# Nanobody mutations against a Sphingomonadales cysteine-rich repeat protein

A phenylalanine on a loop stood out in the otherwise helical binding site of this target, a cysteine-rich repeat protein from Sphingomonadales. Nothing here was measured: all structures and binding effects are computational predictions.

Target sequence: MSKKMLIMATSAMLLSAAPLAAQNTVREACMPDIRQYCSAELATFSRDKVRACLIKNIKKTSPACQQAAKARRDAERAKKMGS

Starting nanobody: AVQLQASGGGFVQPGGSLRLSCAASGFTIINYIMGWFRQAPGKEREFVSAIFVGTGKTYYADSVKGRFTISRDNSKNTVYLQMNSLRAEDTATYYCAALVIRPGGGSPVHVYWGQGTQVTVSS

Predicted complex (target, then binder):
Amino acid sequence: MSKKMLIMATSAMLLSAAPLAAQNTVREACMPDIRQYCSAELATFSRDKVRACLIKNIKKTSPACQQAAKARRDAERAKKMGS
Amino acid sequence: AVQLQASGGGFVQPGGSLRLSCAASGFTIINYIMGWFRQAPGKEREFVSAIFVGTGKTYYADSVKGRFTISRDNSKNTVYLQMNSLRAEDTATYYCAALVIRPGGGSPVHVYWGQGTQVTVSS
Repeated sequence: MSKKMLIMATSAMLLSAAPLAAQNTVREACMPDIRQYCSAELATFSRDKVRACLIKNIKKTSPACQQAAKARRDAERAKKMGS
Repeated sequence: AVQLQASGGGFVQPGGSLRLSCAASGFTIINYIMGWFRQAPGKEREFVSAIFVGTGKTYYADSVKGRFTISRDNSKNTVYLQMNSLRAEDTATYYCAALVIRPGGGSPVHVYWGQGTQVTVSS
């Protein structure tokens, strides 16, 4: 990180943003919400059923889960446009 | 090393009963979802039953509800599938599985599969 971006301006962002961002897949970020809203689907070990249930309940999920789902959707759109 | 050892399969007449066992080693089942799946020749593997071991909450495929019961014995690190009123359609290789979710570590959900045990229901 450069000195011009001053540690104070980015020190809170440095706190753990990079490690948490690297670990925030939709599954990881949404697992508490999946356990709460989609336990029946999770019990079948079916990724498709869990994903469908999660989409149906997305507005009830935590901000972290909603953010991860949006990031996944944005990345998929960008990849499709680039291929 | 994580191992799931399924046992208790065999030959049985329609209407009979069998009890399958799944002994886990290399991890403690209490924090996991333990499940039974089956696969008949030429068919895709299908869900049979699961238990959230920590809470004891159970789930069943519609085709086995009322006939099969999943249970656990935490002291033996083992789950069971009691299969009653067996039918020819229940003939399959039965697999035990564990759904592993690592807390906070950034690793995705993992599924571990045991070796299958054969259940054959025939006159």

Numbering is sequential along each chain, with no antibody scheme, and all mutations are in the binder. At the start, binder residues Ile33, Phe37, Ala97, Leu99 and Val111 surrounded the target's loop residue, Phe45. CDR2 lay along the target helix bearing Ser39 and Ala43, while CDR3 reached target Arg27, Glu28 and Met31. Each mutant was made from, and compared with, the best design so far.

## 1. Gly105Gln and Pro108Trp

The predicted binding call for Gly105Gln with Pro108Trp, both in CDR3, was essentially no change. Where contact had been marginal, Gln105 made a backbone hydrogen bond to target Asn24 and Trp108 rested against target Arg27. Binder Val109 stopped packing there, perhaps offsetting the additions. Neither mutation was kept.

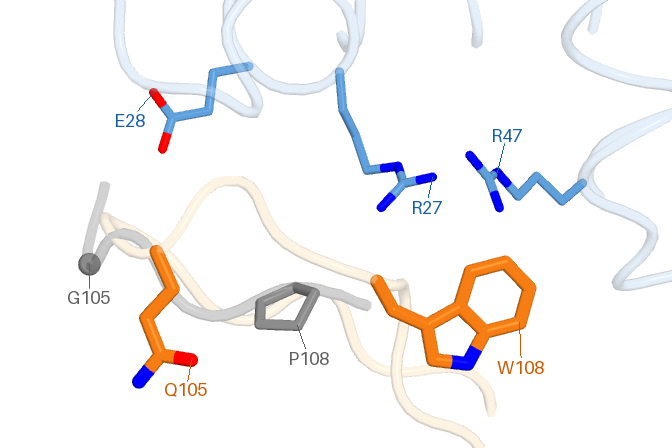
Pro108Trp and Gly105Gln near target Arg27, Glu28 and Arg47, with old side chains gray, new ones orange and target residues blue. These views use one predicted model apiece and draw its polar contacts as dashes; some don't hold up in repeat predictions, and the text doesn't count them.

## 2. Ile33Pro and Val109Ser

The computed outcome of Ile33Pro and Val109Ser was a loss of engagement. In CDR1, proline kept target Phe45 but no longer reached Leu42. In CDR3, serine gave up valine's packing and backbone hydrogen bond with target Arg27.

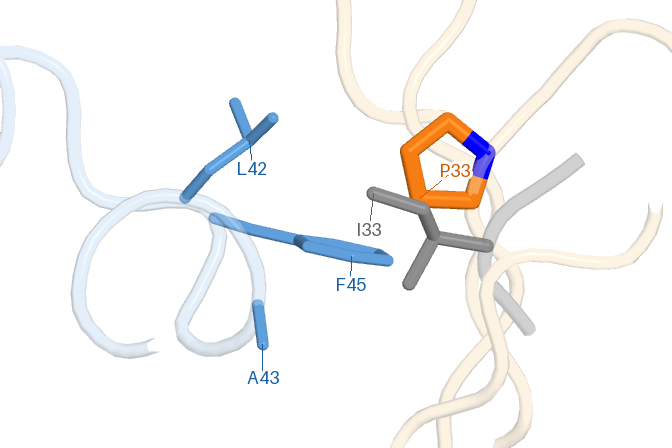
Ile33Pro beside target Leu42, Ala43 and Phe45.

## 3. Tyr59Phe and Leu99Phe

With Tyr59Phe and Leu99Phe applied, predicted binding was greatly reduced, and no reliable pose emerged. CDR2 lost the hydroxyl suited to hydrogen bonding with target Ser39, while a ring in CDR3 may have crowded target Leu42 and Phe45. Either could have been responsible.

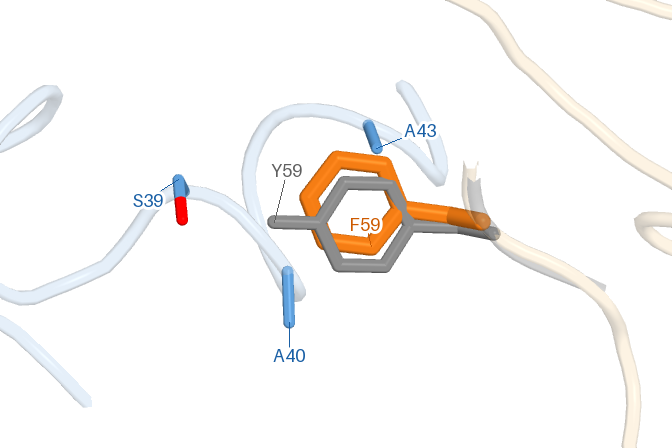
Tyr59Phe beside target Ser39, Ala40 and Ala43.

## 4. Leu99Trp and Gly106Tyr

Modeled next were Leu99Trp and Gly106Tyr in CDR3, and they appeared to impair binding severely. The mutant could not be placed with confidence. Leucine had fitted against target Leu42 and Phe45, and glycine had made a backbone hydrogen bond to target Glu28; large aromatics plausibly disturbed one or both sites.

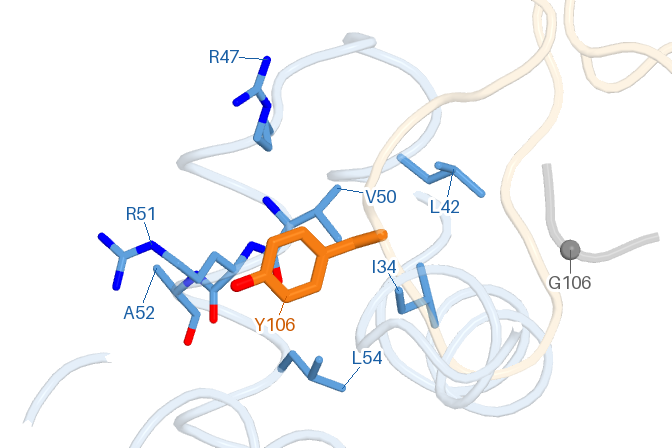
Gly106Tyr overlaid on the earlier pose, with target Leu42, Arg47 and Val50 among the residues drawn.

## 5. Ile33Val and Pro108Gly

Once Ile33Val and Pro108Gly were made, the binder was expected to grip more loosely. Valine, one carbon shorter, held target Phe45 but lost Leu42, as proline had, suggesting that isoleucine's reach mattered. Gly108 gave up a faint contact with target Arg27 and may have loosened CDR3.

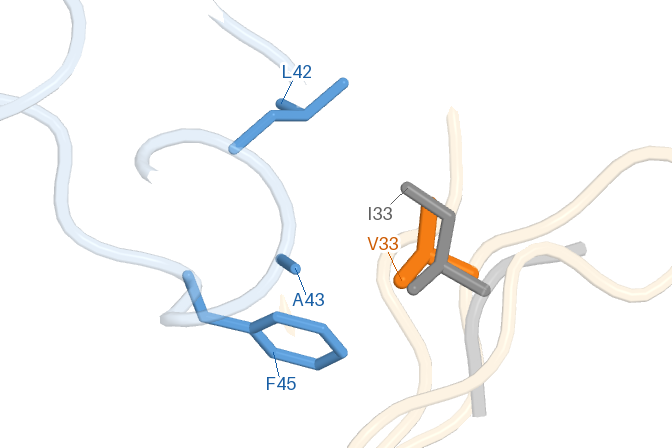
Ile33Val with target Leu42, Ala43 and Phe45.

## 6. Ile33Asn and Phe52Leu

The predicted call for Ile33Asn with Phe52Leu was a large loss, with no dependable pose. Polar asparagine probably suited the hydrophobic target pair Leu42 and Phe45 poorly. Leucine also removed the CDR2 ring that had covered target Ser39, Leu42 and Ala43.

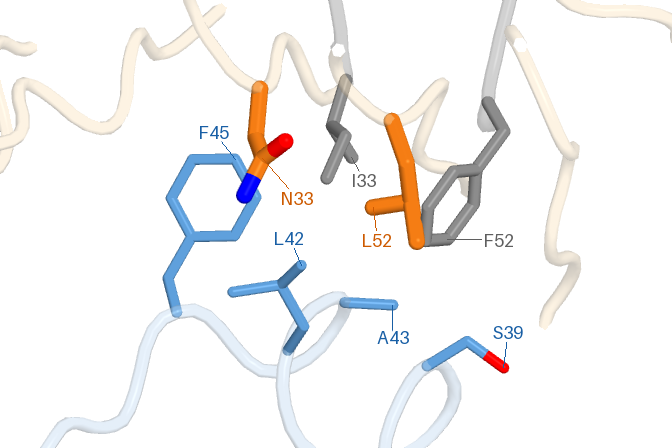
Phe52Leu and Ile33Asn near target Ser39, Leu42, Ala43 and Phe45.

## 7. Tyr59Thr and Gly104Ile

For Tyr59Thr and Gly104Ile, the computed outcome was a steep loss of engagement, and the pose was uncertain. Threonine was probably too short to replace tyrosine's hydrogen bond to target Ser39 and its cover of Ala40 and Ala43. Gly104 had only grazed target Glu28, though CDR3 may have needed its flexibility.

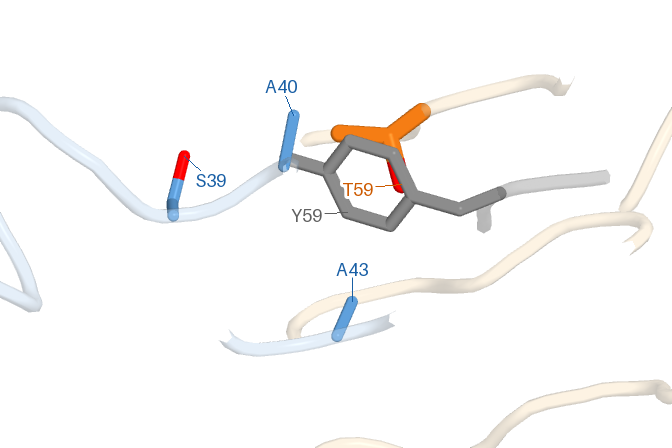
Tyr59Thr with target Ser39, Ala40 and Ala43.

## 8. Tyr59Leu and Pro108Trp

With Tyr59Leu and Pro108Trp applied, predicted binding fell sharply and no trustworthy pose remained. Trp108 had been tolerated in mutant 1, so suspicion fell on Leu59, which offered the target neither a ring for Ala40 and Ala43 nor a hydroxyl for Ser39.

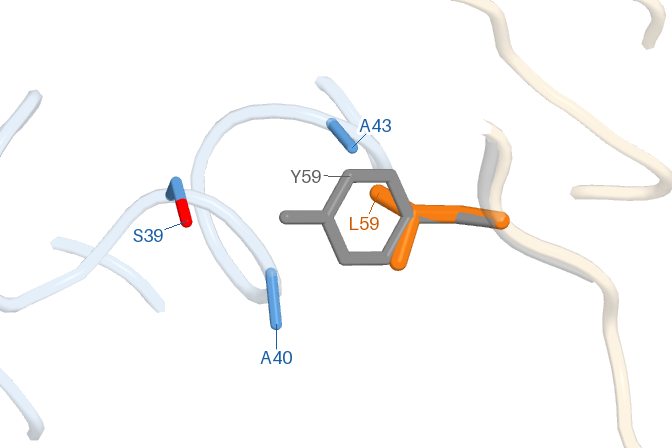
Tyr59Leu overlaid on the earlier pose, beside target Ser39, Ala40 and Ala43.

## 9. Phe52Trp and Gly106Leu

When modeled, Phe52Trp with Gly106Leu appeared to impair binding. Tryptophan reached target Arg35 and hydrogen bonded to the Ser39 backbone, but left Ala43. Framework residues Phe37 and Phe47 lost target Thr44 and Ala43 respectively, and Leu106 lacked glycine's backbone bond to target Glu28. The new contacts apparently did not compensate.

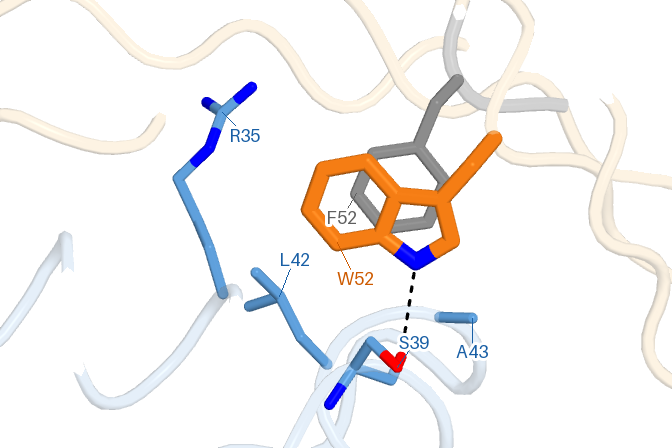
Phe52Trp among target Arg35, Ser39, Leu42 and Ala43.

## 10. Ala97Trp and Val109Trp

Once Ala97Trp and Val109Trp were made in CDR3, the predicted grip was far looser, with no credible pose. Alanine had sat directly against target Phe45, probably leaving no room for an indole. The second tryptophan may have disrupted valine's contacts with target Arg27.

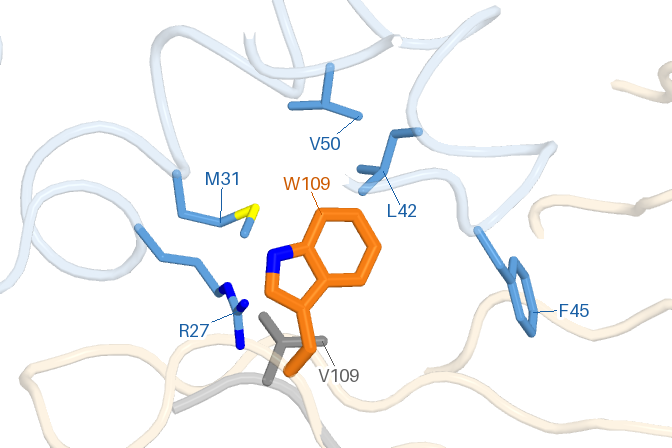
Val109Trp overlaid on the earlier pose, near target Arg27, Met31, Leu42 and Phe45.

## 11. Gly106Pro and Val111Ile

The predicted call for Gly106Pro with Val111Ile was a gain. The backbone hydrogen bond at binder position 106 moved from target Glu28 to Asn24, and binder Gly104 picked up Glu28, although Leu99 lost target Leu42. Proline may have stiffened CDR3, or isoleucine may have fitted target Phe45 more snugly than valine. Both were carried forward.

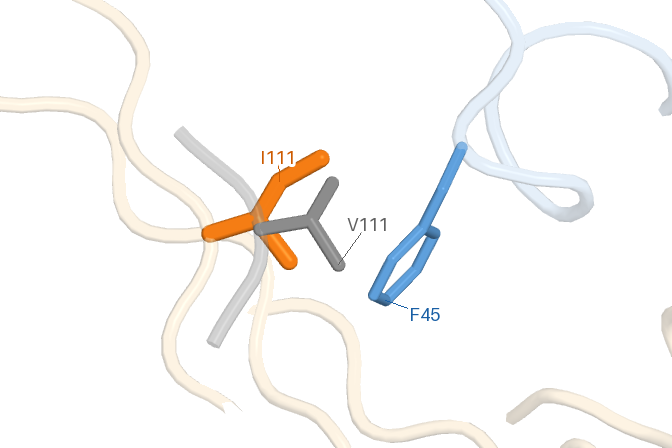
Val111Ile against target Phe45.

## 12. Gly54Asp and Val109Ser

The computed outcome of Gly54Asp and Val109Ser was improved engagement. In CDR2, where glycine had made no stable contact, aspartate formed a salt bridge with target Arg35, which binder Phe52 now also touched. Serine lost valine's packing against target Arg27, so the charge pair seemed the likelier cause. Both mutations were kept.

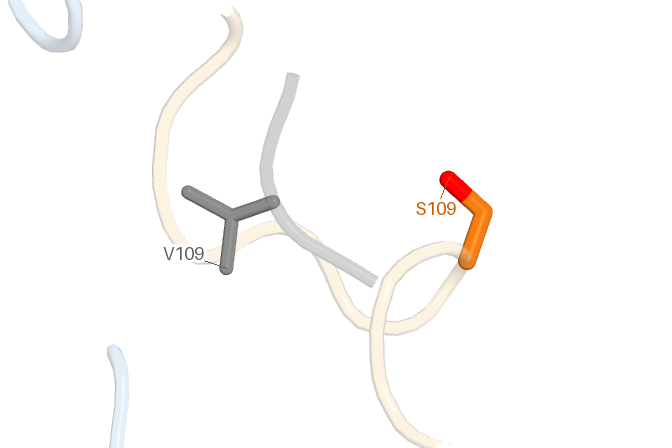
Val109Ser, with the old binder overlaid on the new pose and no target residue near enough to draw.

## 13. Asp54Ala and Thr55Glu

With Asp54Ala and Thr55Glu applied, predicted binding was reduced. Alanine lost the salt bridge to target Arg35, while glutamate formed one where threonine had merely brushed it. The two bridges were apparently not equivalent, perhaps because the longer glutamate cost more to hold in place.

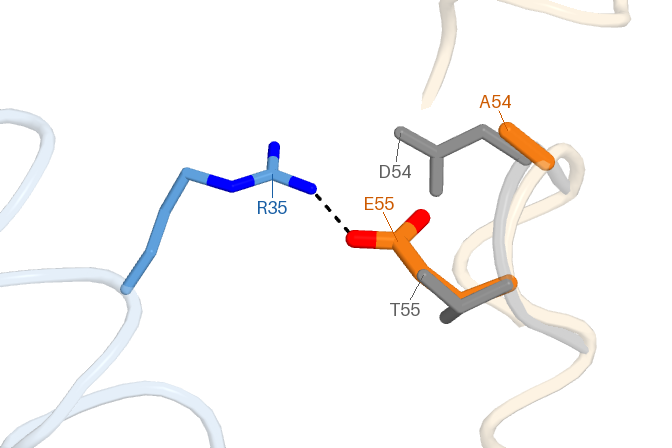
Thr55Glu and Asp54Ala near target Arg35, with the old binder overlaid on the new pose.

## 14. Phe52Ile and Pro106Asp

Phe52Ile and Pro106Asp, modeled together, appeared to weaken binding greatly. Phenylalanine had spanned target Arg35, Ser39, Leu42 and Ala43; isoleucine only skimmed the first two, and framework contacts with target Ala43 and Thr44 were lost. Asp106 dropped proline's light touch on target Arg27. The missing ring was the likelier cause.

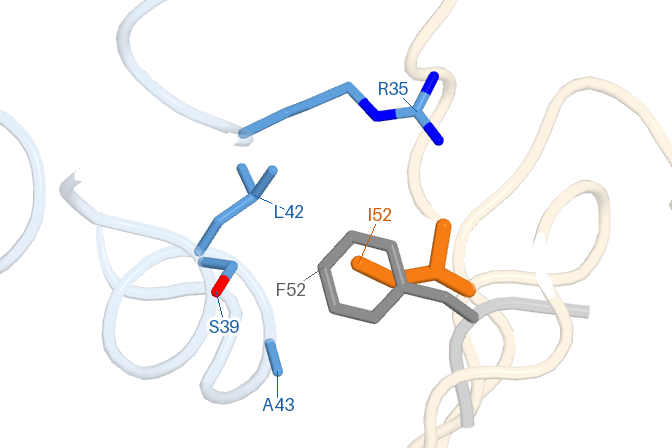
Phe52Ile with target Arg35, Ser39, Leu42 and Ala43.

## 15. Ala50Tyr and Gly104Thr

Once Ala50Tyr and Gly104Thr were made, the binder was expected to hold far more loosely, and its placement was unreliable. Ala50 in CDR2 had met target Ala43 at close range, where tyrosine probably could not fit. Losing glycine near target Glu28 may also have contributed.

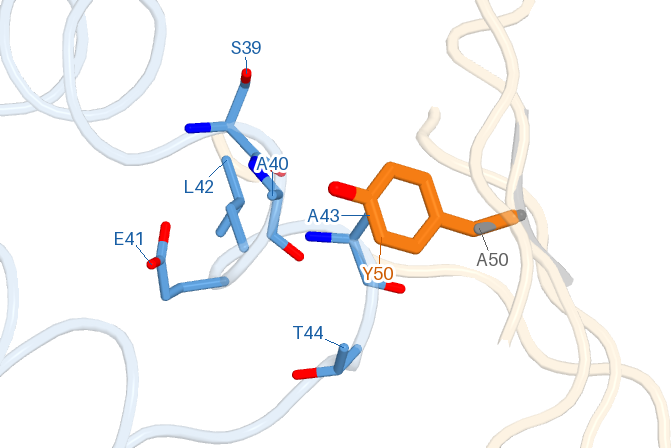
Ala50Tyr overlaid on the earlier pose, along target Ser39 through Thr44.

## 16. Ala50Val and Tyr59Val

The predicted call for Ala50Val with Tyr59Val was a heavy loss. Val50 kept target Ala43 and added Phe45, but Val59 retained only Ala43, losing Ala40 and the Ser39 hydrogen bond. Binder Phe52 also slipped off target Ser39 and Ala43, suggesting that these CDR2 residues packed as a unit.

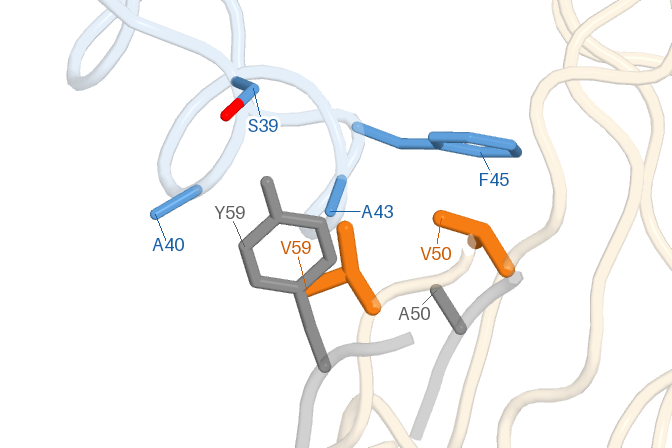
Tyr59Val and Ala50Val near target Ser39, Ala40, Ala43 and Phe45.

## 17. Phe52Tyr and Val100Asp

The computed outcome of Phe52Tyr and Val100Asp was better engagement. Tyrosine traded contact with target Ala43 for a hydrogen bond to the Ser39 backbone. Asp100 replaced a valine that had no lasting contact, forming a salt bridge and backbone hydrogen bond with target Arg27, which also gained backbone bonds from binder Arg102 and Gly105. Trp52 had made the same Ser39 bond in a poorer mutant, so the Arg27 network may have mattered more, though neither mutation was tested alone. Both were kept.

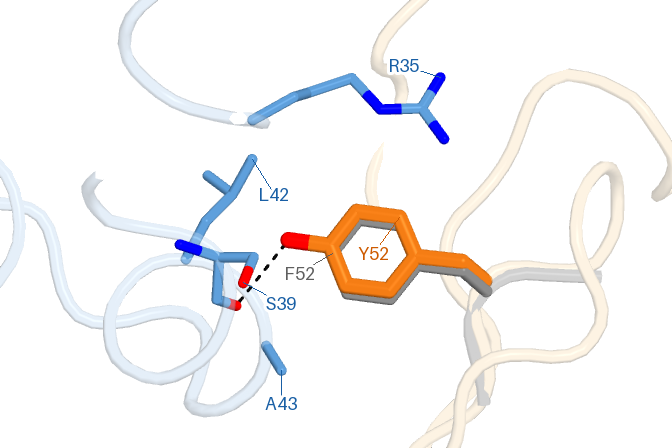
Phe52Tyr beside target Arg35, Ser39, Leu42 and Ala43.

## The resulting design

Mutant 17 was the best overall, with predicted binding far better than the start. It carried Phe52Tyr, Gly54Asp, Val100Asp, Gly106Pro, Val109Ser and Val111Ile.

Final sequence: AVQLQASGGGFVQPGGSLRLSCAASGFTIINYIMGWFRQAPGKEREFVSAIYVDTGKTYYADSVKGRFTISRDNSKNTVYLQMNSLRAEDTATYYCAALDIRPGGPSPSHIYWGQGTQVTVSS

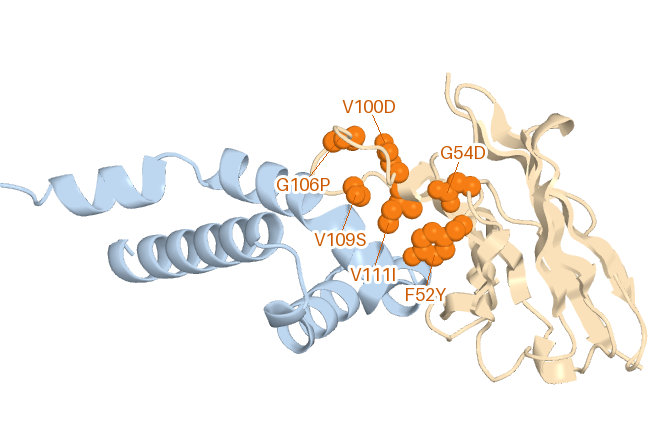
The final complex, with the target pale blue, the binder pale orange and side chains that differ from the start as orange spheres.

## What this target wants from a binder

The predictions favored a close hydrophobic fit around target Phe45, built from binder Ile33, Phe37, Ala97, Leu99 and Ile111, with Ile33 and Leu99 also reaching target Leu42. Along target Ser39 to Ala43, they favored small Ala50, phenylalanine or tyrosine at 52, and Tyr59 with its hydroxyl. Around this core, they favored binder aspartates at 54 and 100, paired with target Arg35 and Arg27.

The predictions argued against bulky aromatics at binder positions 50, 97 and 99, replacing Ile33 or Tyr59, aliphatic residues at 52, and moving the acid from 54 to 55. Because every mutant carried two mutations, each of these preferences remains an inference.